A binder at this site on the tail terminator from Gammaproteobacteria has to cover small nonpolar side chains and glycine-rich loops while accommodating the charged groups and histidines among them. All structures and outcomes here are computed predictions, untested by experiment.

Target sequence: MNILSEARKALIARLEMITVANGYRTDAGTNVRSGWLNEVLASSKTALPLIVVSKAKGLDPEPGAGVIKTFCGFNIIGAVQAGVDDYEDALDDLELDILRCVGPVIGAHIRWAPPGVCGLSLGPAEQFPPGAGEPAASVLVPVYLHAVVRTET

Starting minibinder, 63 residues: SRFLQMEGEEMRKAAKENGLSDQQKEDKAAYFTWEIPDHLPDYKFTPEELEEARKEFLDIVRQ

Initially, the binder's second helix lays Tyr31 across the target's strands, hydrogen-bonded to His146, and sets Trp34 against target Pro63, Gly64, Val67, Ile68 and Lys69. Binder Glu26 and Asp27 pair with target Arg150, while the first helix meets the target's His109 loop. Each trial is compared with the baseline, the best design so far.

Trial 1. Arginine in place of both Glu7 and Met11, and phenylalanine in place of Trp34 — predicted call: worse. In the baseline, Glu7 grazes target Gly107 and Ala108, and Met11 rests on target Ala108 and His109. The variant cannot be placed reliably, so contacts do not explain the loss. The starting design stays.

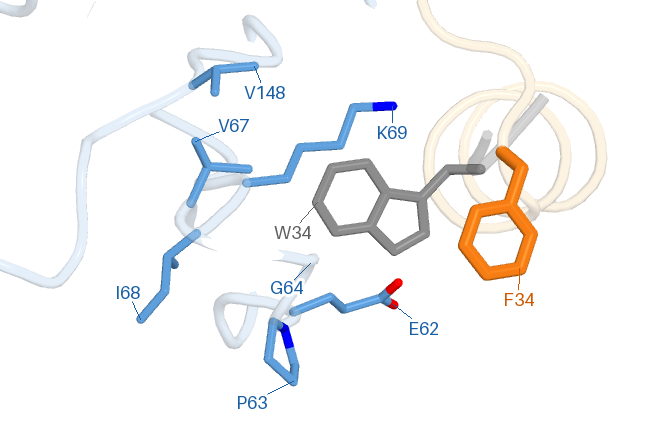
Phenylalanine in place of Trp34 near target Pro63, Val67 and Lys69, with the old side chain gray, the new one orange and target residues blue. These views use one predicted model apiece and draw its polar contacts as dashes; a bond that most other predictions lack is treated as absent in the text.

Trial 2. Against the baseline, arginine in place of Glu10, phenylalanine in place of Trp34 and lysine in place of Pro37 likely win on predicted binding, by a wide margin. Arg10 reaches target Gly107, where glutamate had no lasting partner. Phe34 loses tryptophan's hydrogen bond to the target Pro63 backbone but keeps its neighbors and adds Glu62, while Lys37 brushes target Pro63 and Gly64. Binder Asn18 engages target His109 and Arg111 as binder Met11 and Ala14 loosen. No change can be credited alone, and all three carry forward.

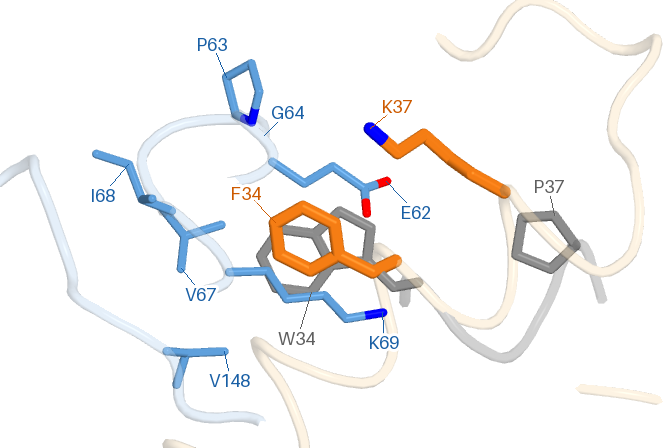
Phenylalanine in place of Trp34 and lysine in place of Pro37, near target Glu62, Pro63 and Gly64.

Trial 3. The variant with tyrosine in place of both Asn18 and Ala30, and glutamate in place of Tyr31 — drop; predicted to bind much worse. No dependable complex emerges. Tyr31 covers target Lys69, Cys118, Gly119, His146 and Val148 in the baseline, so trading its ring for a charge is plausibly costly, though the new tyrosines may also crowd the interface.

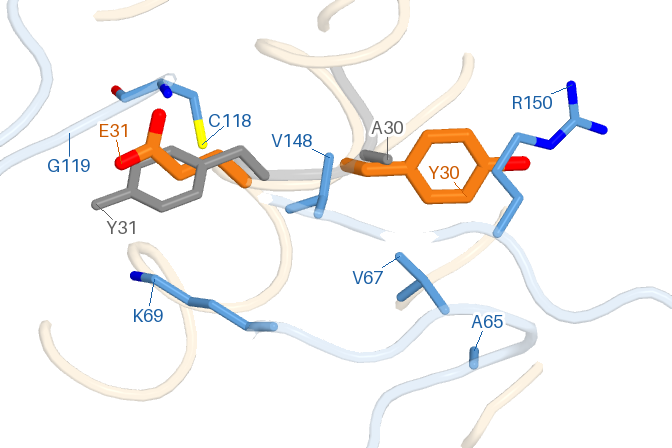
Glutamate in place of Tyr31 and tyrosine in place of Ala30, near target Lys69, Cys118 and Val148.

Trial 4. Glutamate in place of both Met6 and Gln24, and arginine in place of Gln63 — predicted call: no real difference. Binder positions 6 and 63 have no regular target partner before or after, and Glu24 lies against target Pro115 as the similarly shaped glutamine does. Binder Met11 gains target His109 while Arg10 releases target Gly107. The baseline stands.

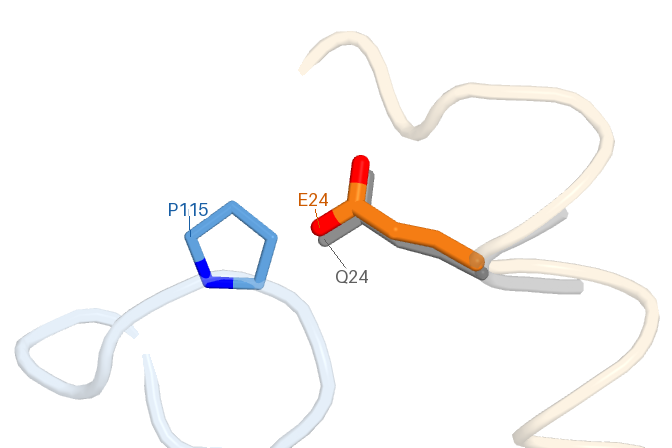
Glutamate in place of Gln24, beside target Pro115.

Trial 5. Against the baseline, valine in place of Gln24, glutamine in place of Glu26 and asparagine in place of Lys37 likely lose heavily on predicted binding. Val24 still meets target Pro115, but neutral Gln26 gives up the salt bridge to target Arg150, and Asn37 loses lysine's light touch. Binder Asn18 also parts from target Arg111. The missing polar contacts may account for the decline.

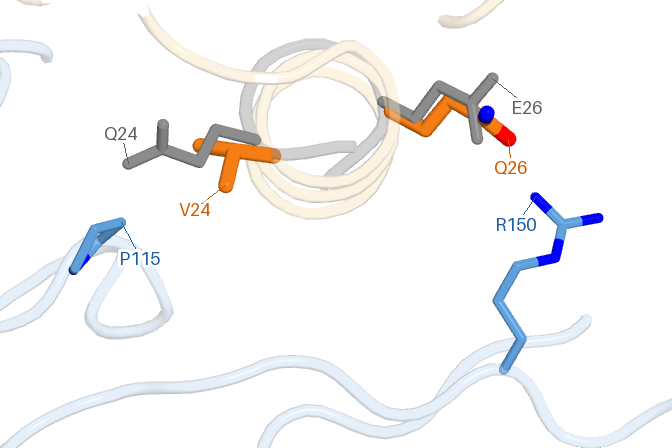
Valine in place of Gln24 and glutamine in place of Glu26, with target Pro115 and Arg150.

Trial 6. The variant with glutamine in place of Met11, glycine in place of Asn18 and tyrosine in place of Lys28 — drop; expected to bind far worse. Gly18 has no side chain to hydrogen-bond with target Arg111. Tyr28 leans on target His109 and Cys118 without lysine's hydrogen bonds to them, and Gln11 loses methionine's faint contacts. The added packing seems a poor exchange for those bonds.

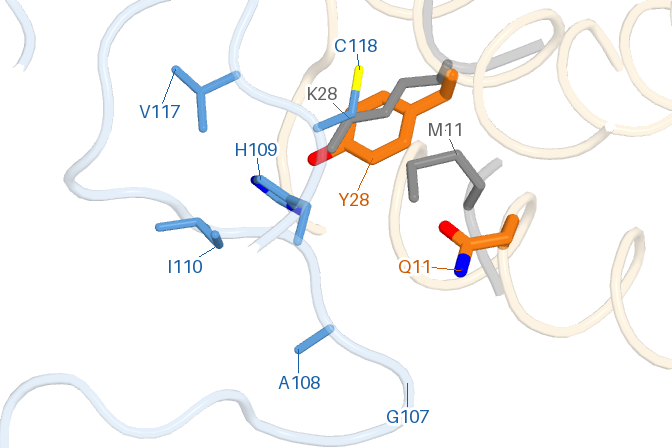
Tyrosine in place of Lys28 and glutamine in place of Met11, near target Gly107, His109 and Cys118.

Trial 7. Phenylalanine in place of Leu20, tryptophan in place of Phe34 and leucine in place of Ile36 — predicted call: much worse. Position 20 stays on target His109, position 34 keeps its neighbors, and position 36 remains unengaged. Elsewhere, binder Arg10 and Asp27 slip from target Gly107 and Val148, respectively. The larger rings may shift the helices, but the contacts explain little of so large a loss.

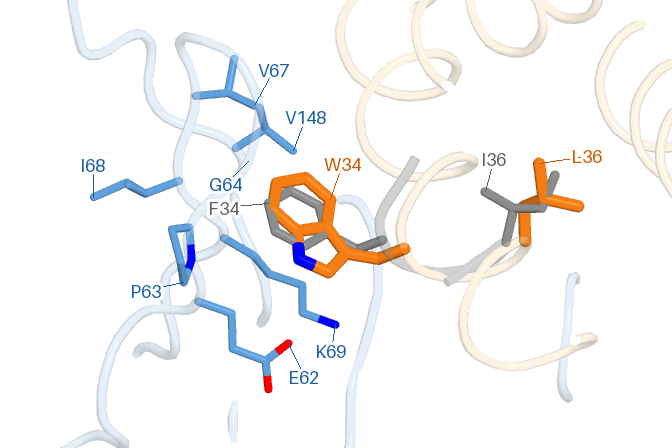
Tryptophan in place of Phe34 and leucine in place of Ile36, with target Pro63, Val67 and Lys69.

Trial 8. Against the baseline, tyrosine in place of Phe34, glutamate in place of Asp38 and glutamine in place of Leu50 likely lose badly on modelled binding. The variant's position on the target is uncertain. A hydroxyl may fit poorly where Phe34 sits, a longer acid at 38 could worsen repulsion from nearby target Glu62, and glutamine may forfeit leucine's nonpolar contact with target Ala65.

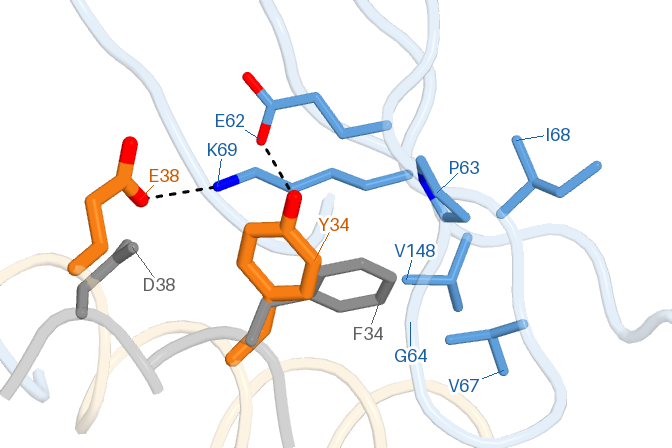
Tyrosine in place of Phe34 and glutamate in place of Asp38, near target Glu62, Pro63 and Val67.

Trial 9. The variant with asparagine in place of Glu7, leucine in place of Arg10 and valine in place of Leu50 — drop; predicted to bind worse. Position 7 still only skims target Gly107. Contact fades between position 10 and that glycine, and between position 50 and target Ala65, suggesting that the shorter side chains lack reach.

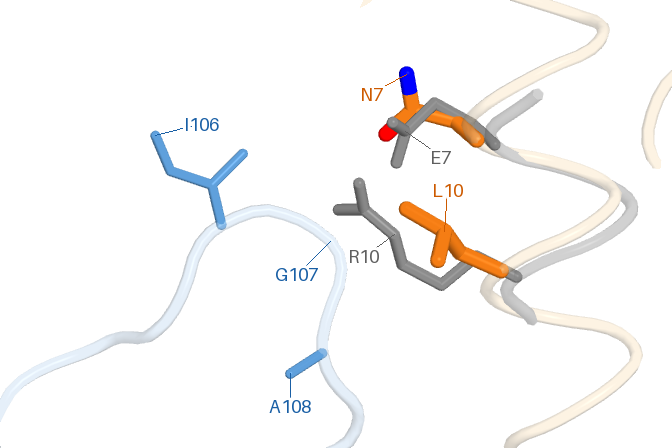
Leucine in place of Arg10 and asparagine in place of Glu7, near target Ile106, Gly107 and Ala108.

Trial 10. Tyrosine in place of Asn18, phenylalanine in place of Gln24 and aspartate in place of Phe34 — predicted call: far worse. There is no trustworthy arrangement to inspect. Aspartate would put a short acid by target Val67, Ile68 and the like-charged Glu62, while the new rings could disturb the baseline's contacts with target Arg111 and Pro115.

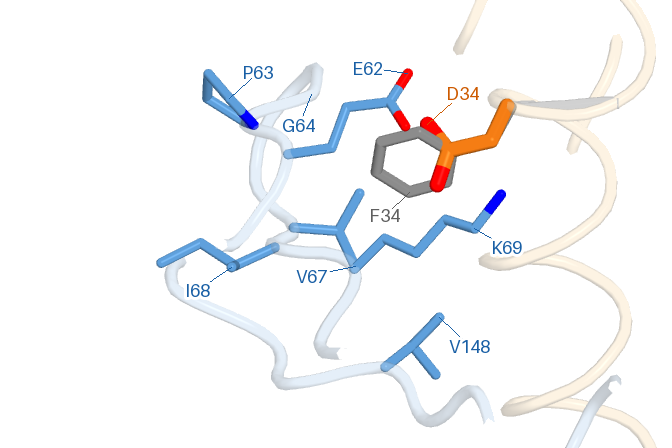
Aspartate in place of Phe34, overlaid on the baseline's pose near target Glu62, Val67 and Ile68.

Trial 11. Against the baseline, tyrosine in place of Ala14 and glutamine in place of both Asn18 and Phe34 likely lose a great deal of predicted binding. The complex is again unresolved. Even a neutral amide may substitute poorly for the Phe34 ring, although added bulk near target His109 and Arg111 could contribute.

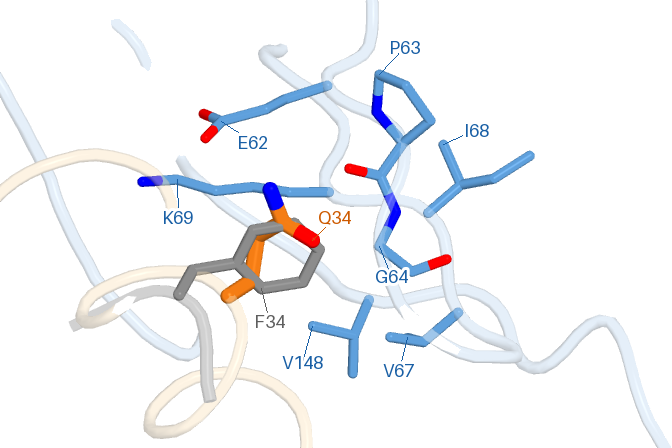
Glutamine in place of Phe34, overlaid on the baseline's pose near target Pro63, Val67 and Ile68.

Trial 12. The variant with glycine in place of Ala14, tryptophan in place of Glu26 and tyrosine in place of Ala30 — drop; expected to bind much worse. Without a reliable placement, the reasons are tentative. Tryptophan cannot keep the salt bridge to target Arg150, tyrosine may not fit where alanine grazes target Val67 and Val148, and glycine tends to loosen helices.

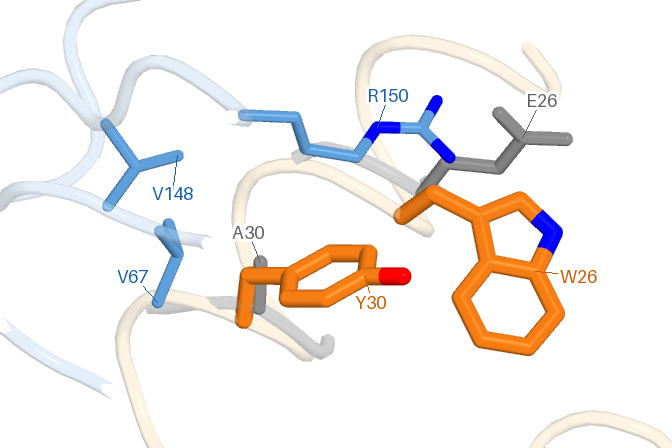
Tyrosine in place of Ala30 and tryptophan in place of Glu26, near target Val67, Val148 and Arg150.

Trial 13. Arginine in place of Glu7 and methionine in place of both Lys37 and Pro47 — predicted call: better. Glancing contacts become firmer, with Arg7 on target Gly107 and Met47 on target Ala65, perhaps through longer reach. Met37 loses lysine's light contact. Binder Met11 and Lys28 settle against target His109, and Phe34 extends to target Val148, although hydrogen bonds to target Arg111 and Cys118 lapse and Arg10 leaves Gly107. All three changes enter the baseline. Since it now holds both Arg7 and Phe34, arginine at 11 becomes the main suspect in trial 1.

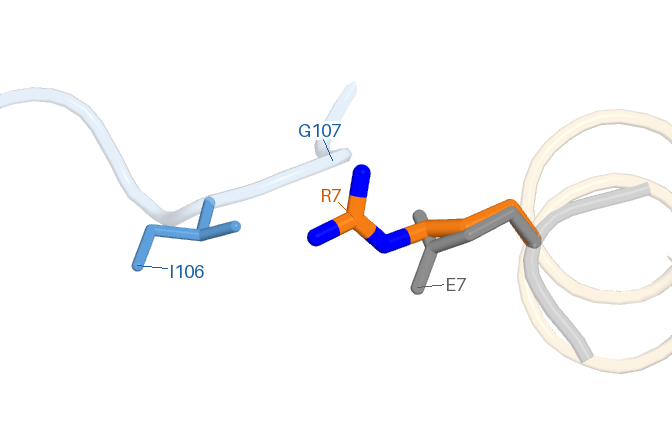
Arginine in place of Glu7, beside target Ile106 and Gly107.

Trial 14. Against the new baseline, methionine in place of Arg7, aspartate in place of Asn18 and serine in place of Asp27 likely lose on predicted binding. Met7 adds target Ile106 and Asp18 forms a salt bridge with target Arg111, but Ser27 only brushes target Val148, where aspartate sits snugly. That loosening, or the loss of arginine, may outweigh the gains.

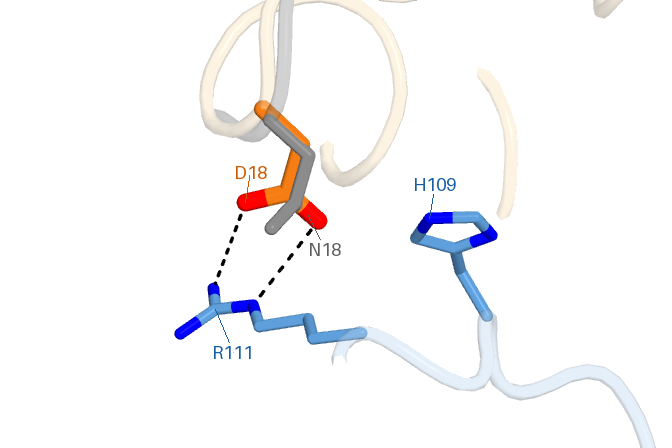
Aspartate in place of Asn18, beside target His109 and Arg111.

Trial 15. The variant with methionine in place of both Arg7 and Leu20, and glycine in place of Asp27 — drop; predicted to bind far worse. The methionines preserve the contacts with target Gly107 and His109, while Gly27 scarcely reaches target Val148. As with serine, packing thins, and glycine may also destabilize the second helix.

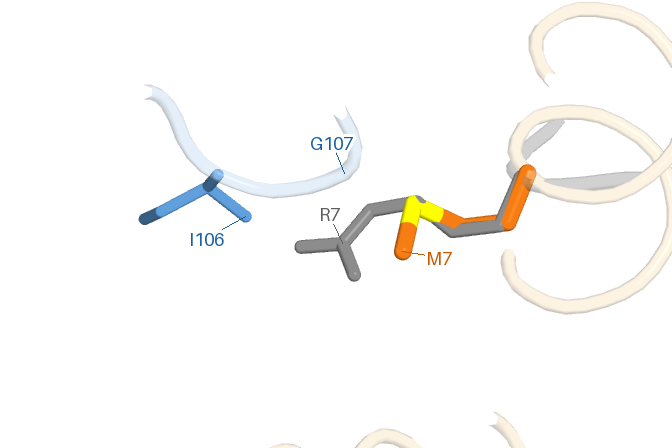
Methionine in place of Arg7, beside target Ile106 and Gly107.

Trial 16. Glutamate in place of Asn18, valine in place of Leu20 and asparagine in place of Phe34 — predicted call: much worse. No credible bound geometry results. A small amide probably cannot cover the ring's patch, from target Pro63 across to Val148, and the other changes both alter residues resting on target His109.

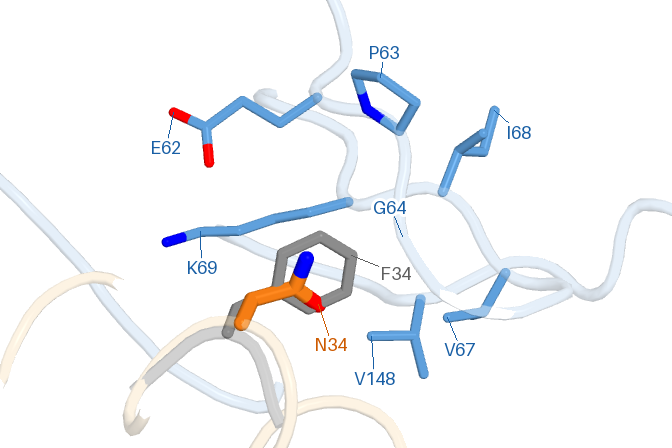
Asparagine in place of Phe34, overlaid on the baseline's pose near target Pro63, Val67 and Val148.

The best design overall comes from trial 13 and ranks far above the start, with a confidently predicted interface. It carries arginine in place of Glu7 and Glu10, phenylalanine in place of Trp34, and methionine in place of Pro37 and Pro47.

Final sequence: SRFLQMRGERMRKAAKENGLSDQQKEDKAAYFTFEIMDHLPDYKFTMEELEEARKEFLDIVRQ

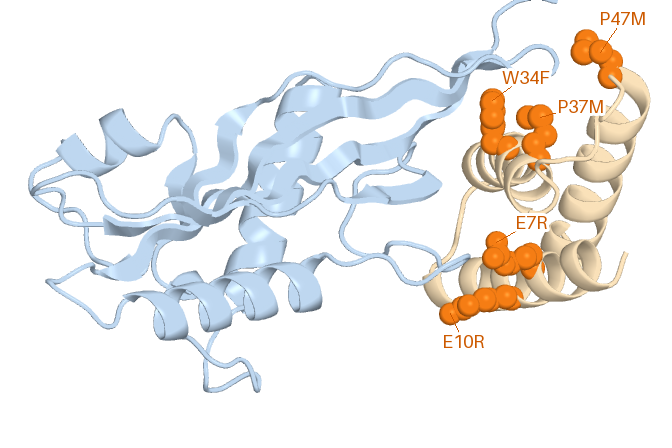
The whole final complex, with the target pale blue, the binder pale orange and side chains that differ from the start as orange spheres.

Because changes come in groups, preferences at single positions are inferences. The predictions favor an aromatic center on the second helix, with Tyr31 across the strands and hydrogen-bonded to target His146, and Phe34 between the target's Pro63 loop and Val148. Nearby, they favor Asp27 against target Val148, Lys28 hydrogen-bonded to target His109, and an acid at 26, although its salt bridge is not evident in the final complex. Around the edge, they favor side chains with reach: arginines at 7 and 10 for target Gly107 and the Ile106 backbone, Met11, Asn18 and Leu20 around target His109, and nonpolar Met47 and Leu50 on target Ala65. They disfavor designs with a polar or larger residue at 34, an acid at 31, a bulky ring at 30, or a shortened side chain at 27.